# Reviewing a nanobody against the helical face of RaiA

A leucine lies exposed on a helix of the target, its hydrocarbon side chain surrounded largely by charged and polar neighbours. The target is the ribosome-associated translation inhibitor RaiA from Myxococcia, and the binder is a nanobody. All structures and effects on binding described here come from computation, not experiment.

Target sequence: MATKPVVAISFKDIAVNESVRETLDLACARLAEEFPEITRFELTLSPDGSGFAAHAHVTGRNTDVPTHAQAPEIGEAAHALVDKLERQLRKVHDKHIFSPRRDAQKDPAKRRNGE

Starting nanobody: QVKLEESGGGLVQAGGSLRLSCAASGRTISTYVYGWFRQTPGKERELVAAIYWGGGRAHYADSVKGRFTISRDNAKSTVYLQMNSLKPEDTAVYYCAALDVKDFDIYWGPGTQVTVSS

Predicted starting complex, target first:
Amino acid sequence: MATKPVVAISFKDIAVNESVRETLDLACARLAEEFPEITRFELTLSPDGSGFAAHAHVTGRNTDVPTHAQAPEIGEAAHALVDKLERQLRKVHDKHIFSPRRDAQKDPAKRRNGE
Amino acid sequence: QVKLEESGGGLVQAGGSLRLSCAASGRTISTYVYGWFRQTPGKERELVAAIYWGGGRAHYADSVKGRFTISRDNAKSTVYLQMNSLKPEDTAVYYCAALDVKDFDIYWGPGTQVTVSS
């Protein structure tokens, strides 16, 4: 399985902003190094009212994180998206590293014997 | 803000090697991600390699993995791109970039030409 993530950045219903794309490329490269389980970043920037929306869908082994952000300026929307994404990825990542044996913990009261 | 200056570009035959340097000066650099981008005429600038100054692993584009190595020397405030087994398709202007992860601001060097002849 390829370990280097695919980074796909799209501009929907707005012109491509090369500076934002380049910034997001570098930001995703950092996240890929911090979270090696990731295999794909899908990011979309689009208009939202008088401002901009940014959406991300980040996937990998045991990882499926949708994130969105809004801001008056496209660069601000991208920044907010990356900040939210990093926090969500850290929560998912830390859960897999620091989780006790939660999969061995079943609720015996819910498992009715004799079915 | 940070100021970046690349050096080490030039003409090299296919199969050869070059080492690019990016000298960083200015403000605190502990929160920066450094990257090398490259651009050929008529194409968008593409990320080649990246390294987090705070001690992360390096990141590489598929087209250069195994041939290029990004590294840093904190004492010299310098980022390097070692380019081995060069191919004509590696011909481009190479730019050093720094992203301040706190402010989400990107800074660019002026670029250095790399030309790989067949």

Numbering runs sequentially along each chain rather than by an antibody scheme. The leucine is target Leu26, and binder Val33, Phe37 and Leu99 initially gather around it. Each candidate makes one replacement in the parent sequence, meaning the best design so far.

## Candidate 1: Ile106Leu

Ile106Leu, in CDR3, is predicted to boost binding. The isoleucine only grazes target Ser19, Glu22, Thr23 and Leu26, whereas the leucine settles against Glu22 and Thr23. Binder Glu44 also gains contact with target Glu18. Moving the side chain's branch farther from the backbone probably suits the helix surface better. Leu106 enters the parent sequence.

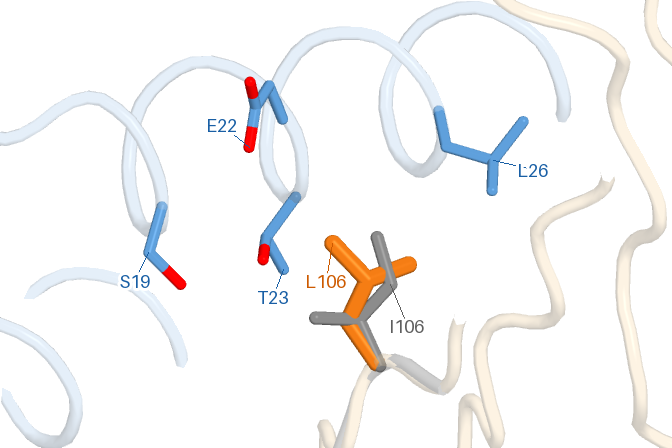
Ile106Leu beside target Ser19, Glu22, Thr23 and Leu26, with the old side chain gray, the new one orange and target residues blue. Only one of the repeated predictions is pictured each time, with dashes for its possible hydrogen bonds; some don't hold up in repeat predictions, and the text doesn't count them.

## Candidate 2: Phe104His

Phe104His, also in CDR3, is predicted to be severely damaging. The phenylalanine bridges target Thr23 and Ala27 on one helical stretch and Ala78, His79 and Val82 on another. With histidine, no reliable binding arrangement emerges. A smaller, more polar ring is probably a poor match for this largely nonpolar patch, and Phe104 stays.

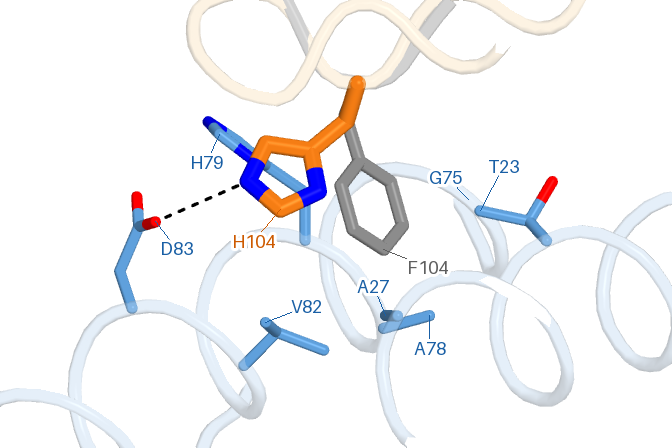
Phe104His among target Thr23, Ala27, Gly75, Ala78, His79, Val82 and Asp83.

## Candidate 3: Thr31Asp

The CDR1 replacement Thr31Asp is predicted to be advantageous. Neither residue makes lasting contact with the target, so the contacts do not explain the gain. An effect on loop shape or overall charge is possible. Asp31 is carried forward.

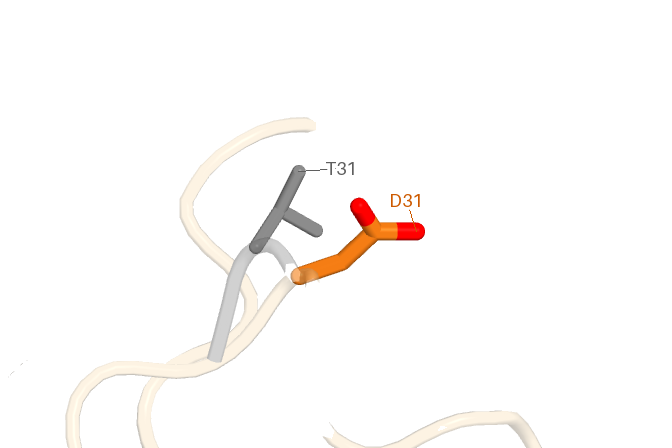
Thr31Asp, with no target residue near enough to draw.

## Candidate 4: Tyr52Asn

Tyr52Asn, in CDR2, is predicted to be tolerated, leaving binding about the same. Like the tyrosine, the asparagine rests against target Arg30, and it adds hydrogen bonding to target Glu33, including a backbone bond. Meanwhile, binder Leu99 loses contact with target Thr23. The new polar bonds may only repay the cost of displacing water and giving up the ring. The parent sequence keeps Tyr52.

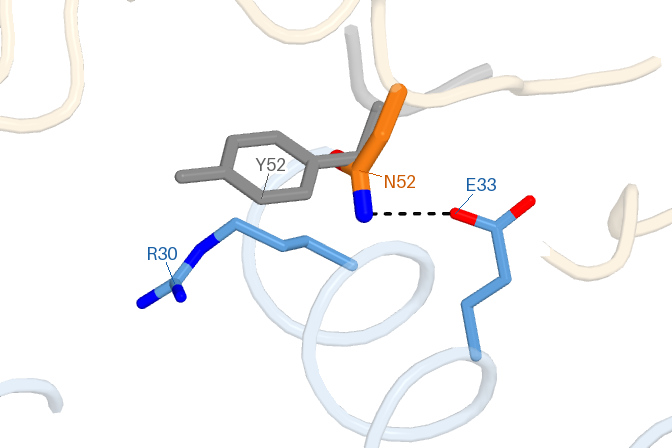
Tyr52Asn next to target Arg30 and Glu33.

## Candidate 5: Gly55Thr

Gly55Thr, farther along CDR2, is predicted to boost binding. Neither glycine nor threonine steadily touches the target, and two contacts elsewhere disappear: binder Glu44 with target Glu18, and binder Arg57 with target Pro36. Threonine may restrain a flexible loop, but the contacts offer no clear explanation. Thr55 joins the parent sequence.

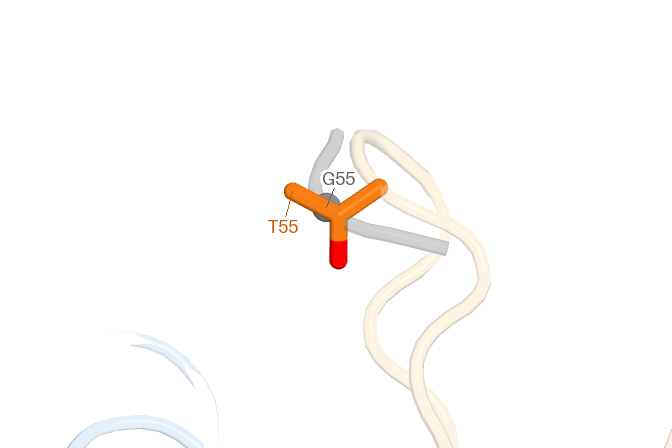
Gly55Thr, with no target residue within drawing range.

## Candidate 6: Arg57Tyr

In the same loop, Arg57Tyr is predicted to diminish binding sharply. Both side chains lie against target Glu33, but tyrosine brings no positive charge to complement that acid. CDR3 also loses the contact between binder Leu99 and target Thr23, and the backbone hydrogen bond between binder Lys102 and target His79. The lost charge and a subtle shift in seating may both contribute. Arg57 is retained.

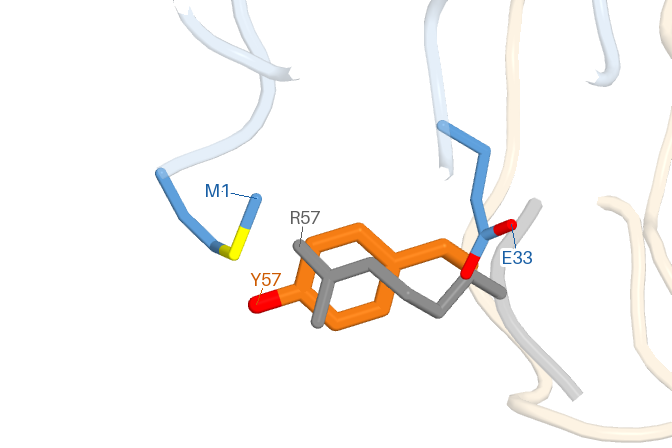
Arg57Tyr with target Met1 and Glu33.

## Candidate 7: Gly35Ser

Gly35Ser, at the end of CDR1, is predicted to be highly damaging. The glycine just brushes target Leu26, and the serine variant cannot be placed on the target with confidence. Glycine's lack of a side chain may leave the room that the target leucine needs, so that even a small addition interferes. Gly35 remains.

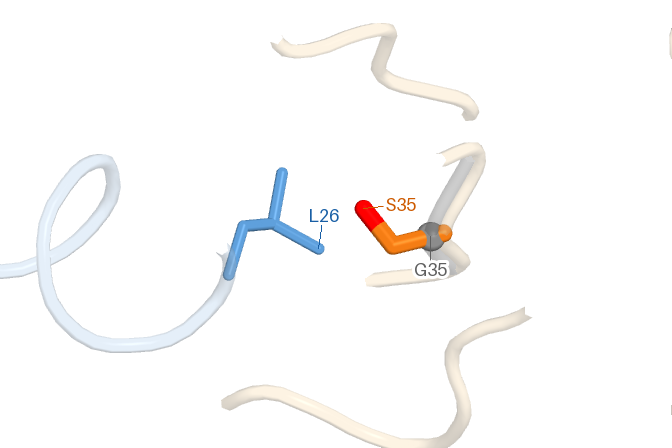
Gly35Ser near target Leu26, with the variant laid onto the parent's pose.

## Candidate 8: Leu106Gln

A steep fall in binding is predicted for Leu106Gln. The leucine lies against target Glu22 and Thr23, while glutamine yields no dependable model of the complex. Although both target residues are polar, their side chains include carbon surfaces that a hydrophobic partner can cover. Together with the isoleucine result, this suggests that both nonpolar character and shape matter here. Leu106 stays.

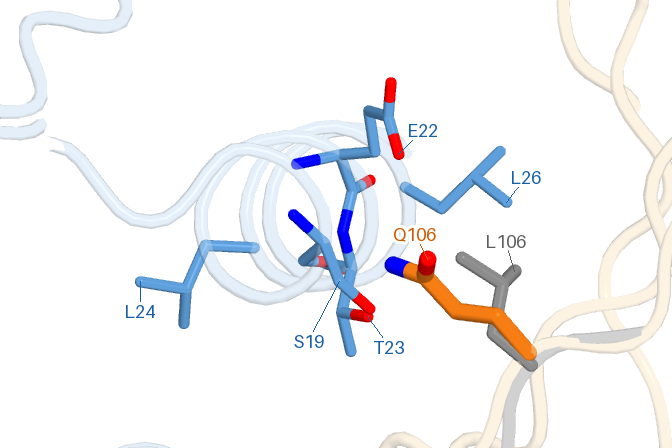
Leu106Gln superimposed on the parent's pose, beside target Ser19, Glu22, Thr23, Leu24 and Leu26.

## Candidate 9: Leu99Ile

Leu99Ile, in CDR3, is predicted to be very damaging. The leucine fits against target Thr23, Leu26 and Ala27, but its isomer gives no convincing bound structure. Since size and hydrophobicity are nearly unchanged, shape is the likely cause: branching next to the backbone could crowd neighbours or disturb the loop. The parent sequence keeps Leu99.

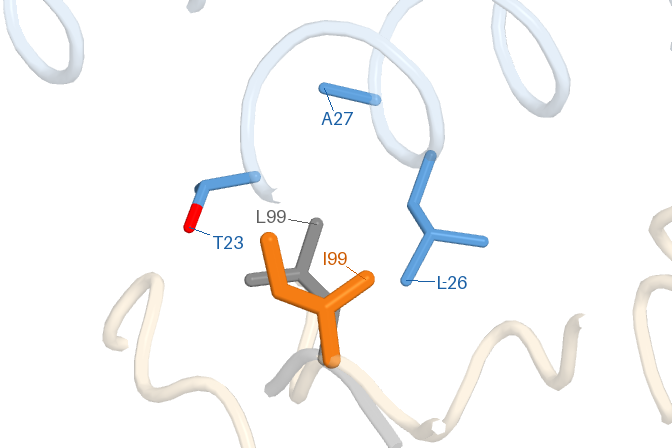
Leu99Ile facing target Thr23, Leu26 and Ala27.

## Candidate 10: Val101Trp

Val101Trp, again in CDR3, is predicted to be advantageous. Valine reaches only target Arg30. Tryptophan keeps that contact, extends to Ala27, Leu31, Val82 and Glu86, and forms a hydrogen bond with Glu86. Binder Tyr52 also gains a hydrogen bond to target Arg30.

The indole seems well suited to this mixed surface, with a broad face to cover nonpolar atoms and an NH group to offer the acid. Trp101 becomes part of the parent sequence.

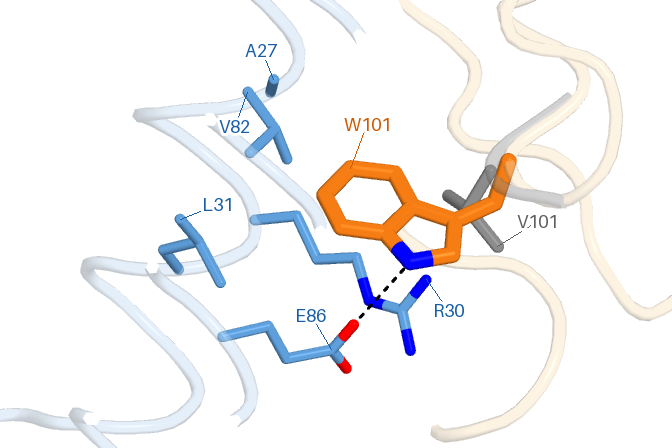
Val101Trp among target Ala27, Arg30, Leu31, Val82 and Glu86.

## Candidate 11: Ala58Val

The CDR2 replacement Ala58Val is predicted to be tolerated, with essentially no change in binding. Both residues only skim target Glu33, so the added bulk apparently finds little to cover. Binder Val33 picks up contact with target Leu26, without evident benefit. Ala58 is kept.

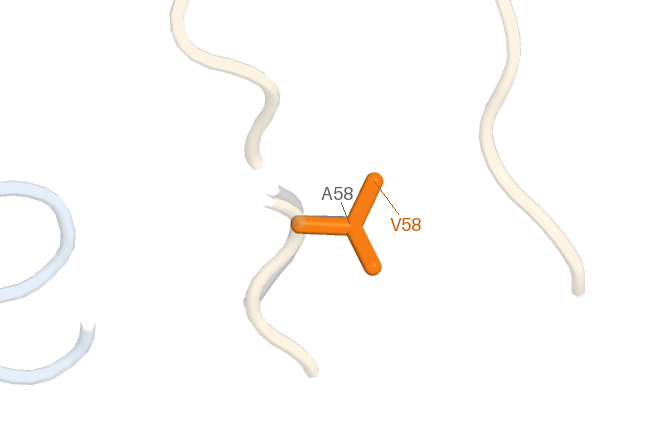
Ala58Val, with no target residue close enough to appear.

## Candidate 12: Gly35Arg

Gly35Arg is predicted to diminish binding greatly. In place of glycine's light touch on target Leu26 comes a long, charged side chain, and no trustworthy complex results. Target Glu22 and Asp25 are potential partners nearby, but as with serine, there may simply be too little room. The parent sequence is unchanged.

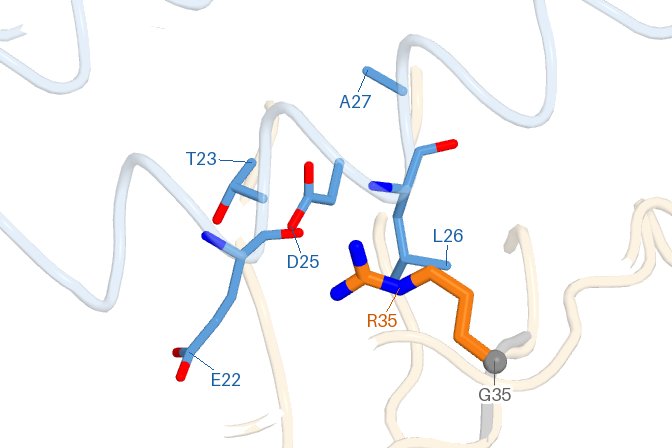
Gly35Arg overlaid on the parent's pose, near target Glu22, Thr23, Asp25, Leu26 and Ala27.

## Candidate 13: Val33Ile

In CDR1, Val33Ile is predicted to be damaging. The valine contacts target Arg30, and the isoleucine reaches Leu26 as well. However, hydrogen bonds are lost between binder His59 and target Glu33, and between the backbone of binder Lys102 and target His79. The extra methyl group may nudge the partners out of alignment, costing more than it adds. Val33 stays.

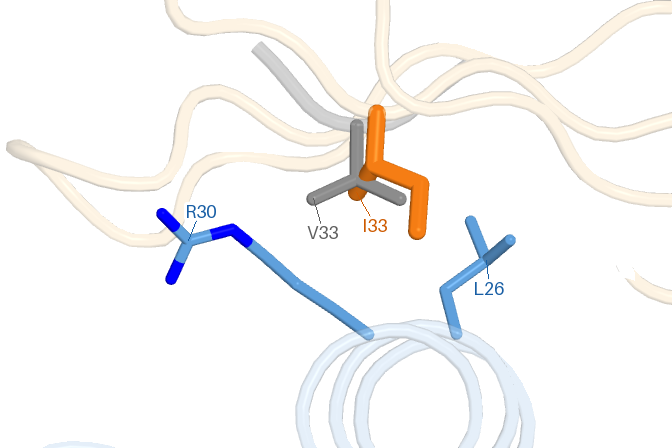
Val33Ile beside target Leu26 and Arg30.

## Candidate 14: Trp101Asp

Trp101Asp is predicted to be strongly damaging. Aspartate touches target Arg30 and forms a salt bridge with it, but gives up tryptophan's contacts with Ala27, Leu31, Val82 and Glu86, including the hydrogen bond. Binder Tyr52 loses its hydrogen bond to target Arg30, while binder Val33 gains contact with target Leu26. As the comparison with valine also suggests, broad coverage seems to matter here, and a charge pair does not make up for it. Trp101 is retained.

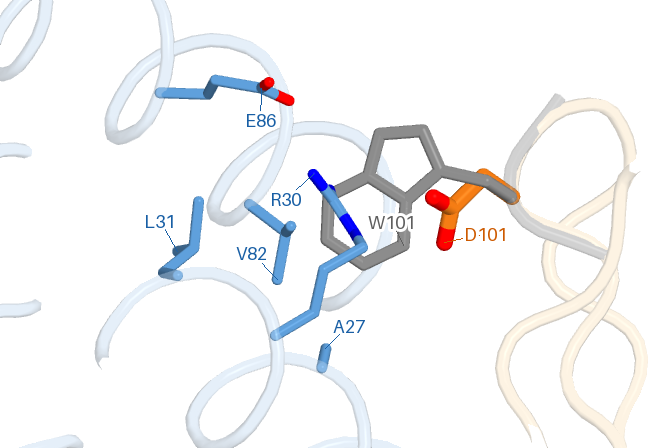
Trp101Asp with target Ala27, Arg30, Leu31, Val82 and Glu86.

## Candidate 15: Gly35Glu

For Gly35Glu, the prediction is severely diminished binding. Glycine sits just within reach of target Leu26, whereas the glutamate variant finds no credible placement. Repulsion from nearby target acids could contribute, but neutral, positive and negative side chains all fare badly here. Crowding, either at the interface or within the nanobody, is the simpler inference. Gly35 remains.

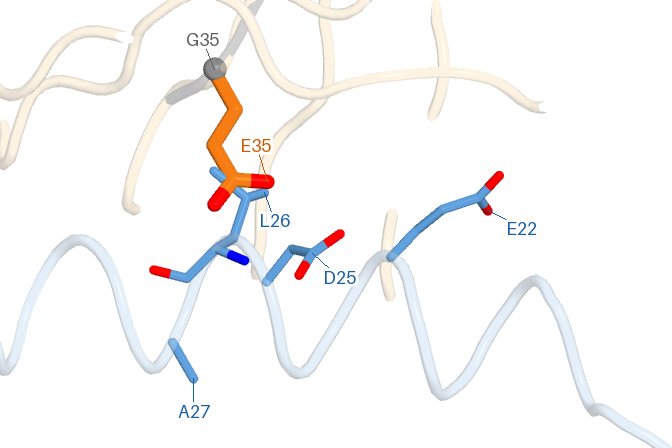
Gly35Glu set onto the parent's pose, near target Glu22, Asp25, Leu26 and Ala27.

## Candidate 16: His59Arg

His59Arg, in CDR2, is predicted to diminish binding. Histidine contacts target Lys4, Ala29 and Glu33 and hydrogen-bonds to Glu33. Arginine instead rests on target Ala32 and hydrogen-bonds to the backbone of Thr3 and Ala32. Salt bridges appear between binder Arg57 and target Glu33, and between binder Asp62 and target Lys4, but binder Lys102 loses its backbone bond to target His79. The compact histidine seems to seat the nanobody better despite these new charge pairs, and it is kept.

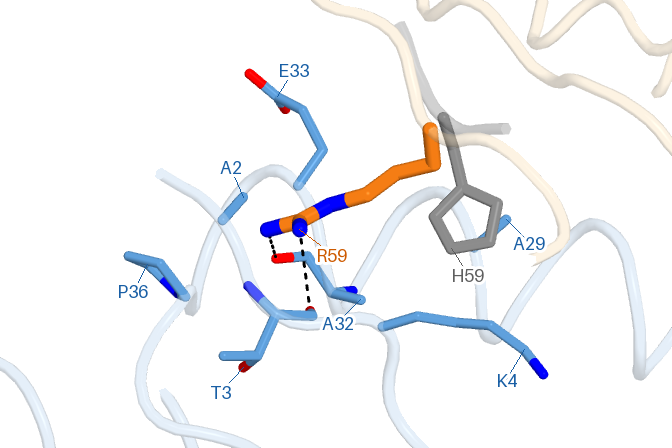
His59Arg amid target Ala2, Thr3, Lys4, Ala29, Ala32, Glu33 and Pro36.

## The resulting design

The best design is candidate 10, which combines Thr31Asp, Gly55Thr, Val101Trp and Ile106Leu. It is predicted to bind far better than the starting nanobody, and its interface is modelled with confidence.

Final nanobody: QVKLEESGGGLVQAGGSLRLSCAASGRTISDYVYGWFRQTPGKERELVAAIYWGTGRAHYADSVKGRFTISRDNAKSTVYLQMNSLKPEDTAVYYCAALDWKDFDLYWGPGTQVTVSS

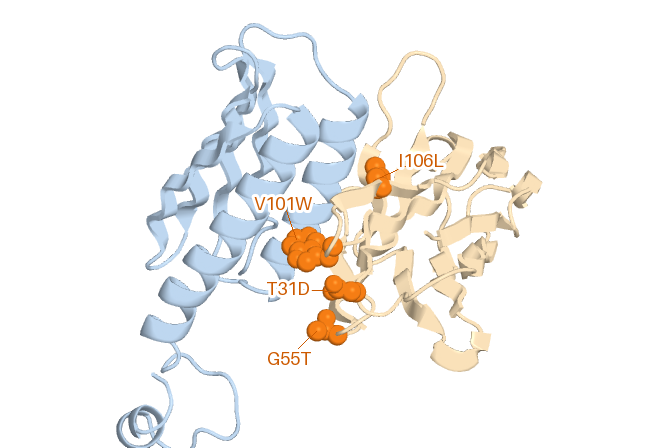
The whole final complex, with the target pale blue, the binder pale orange and side chains that differ from the start as orange spheres.

## What the target wants from a binder

The predictions favor closely fitted hydrophobic side chains from CDR3. Binder Phe104 and Trp101 supply large rings that span both helical stretches, each touching target Ala27 and Val82, and the tryptophan also bonds to target Glu86. Leucine is preferred to isoleucine at binder positions 99 and 106, along the target surface from Glu22 to Ala27.

Around target Leu26, the predictions favor leaving space, with glycine at binder position 35 and valine rather than isoleucine at 33. Framework residues Phe37, Leu47, Arg45 and Trp108 cover the area of target Glu22, Asp25 and Leu26, and binder Glu44 pairs with target Arg21, although these positions are untested.

Near target Glu33, binder Arg57 and His59 are favored, while positions 52 and 58 accept the alternatives tried. The backbone bond from binder Lys102 to target His79 looks worth preserving, since its loss accompanies several setbacks. Binder Asp31 and Thr55 are predicted to help without steady target contact.

The predictions argue against adding a side chain at binder position 35, making positions 101, 104 or 106 more polar, and trading a close fit for extra hydrogen bonds or salt bridges.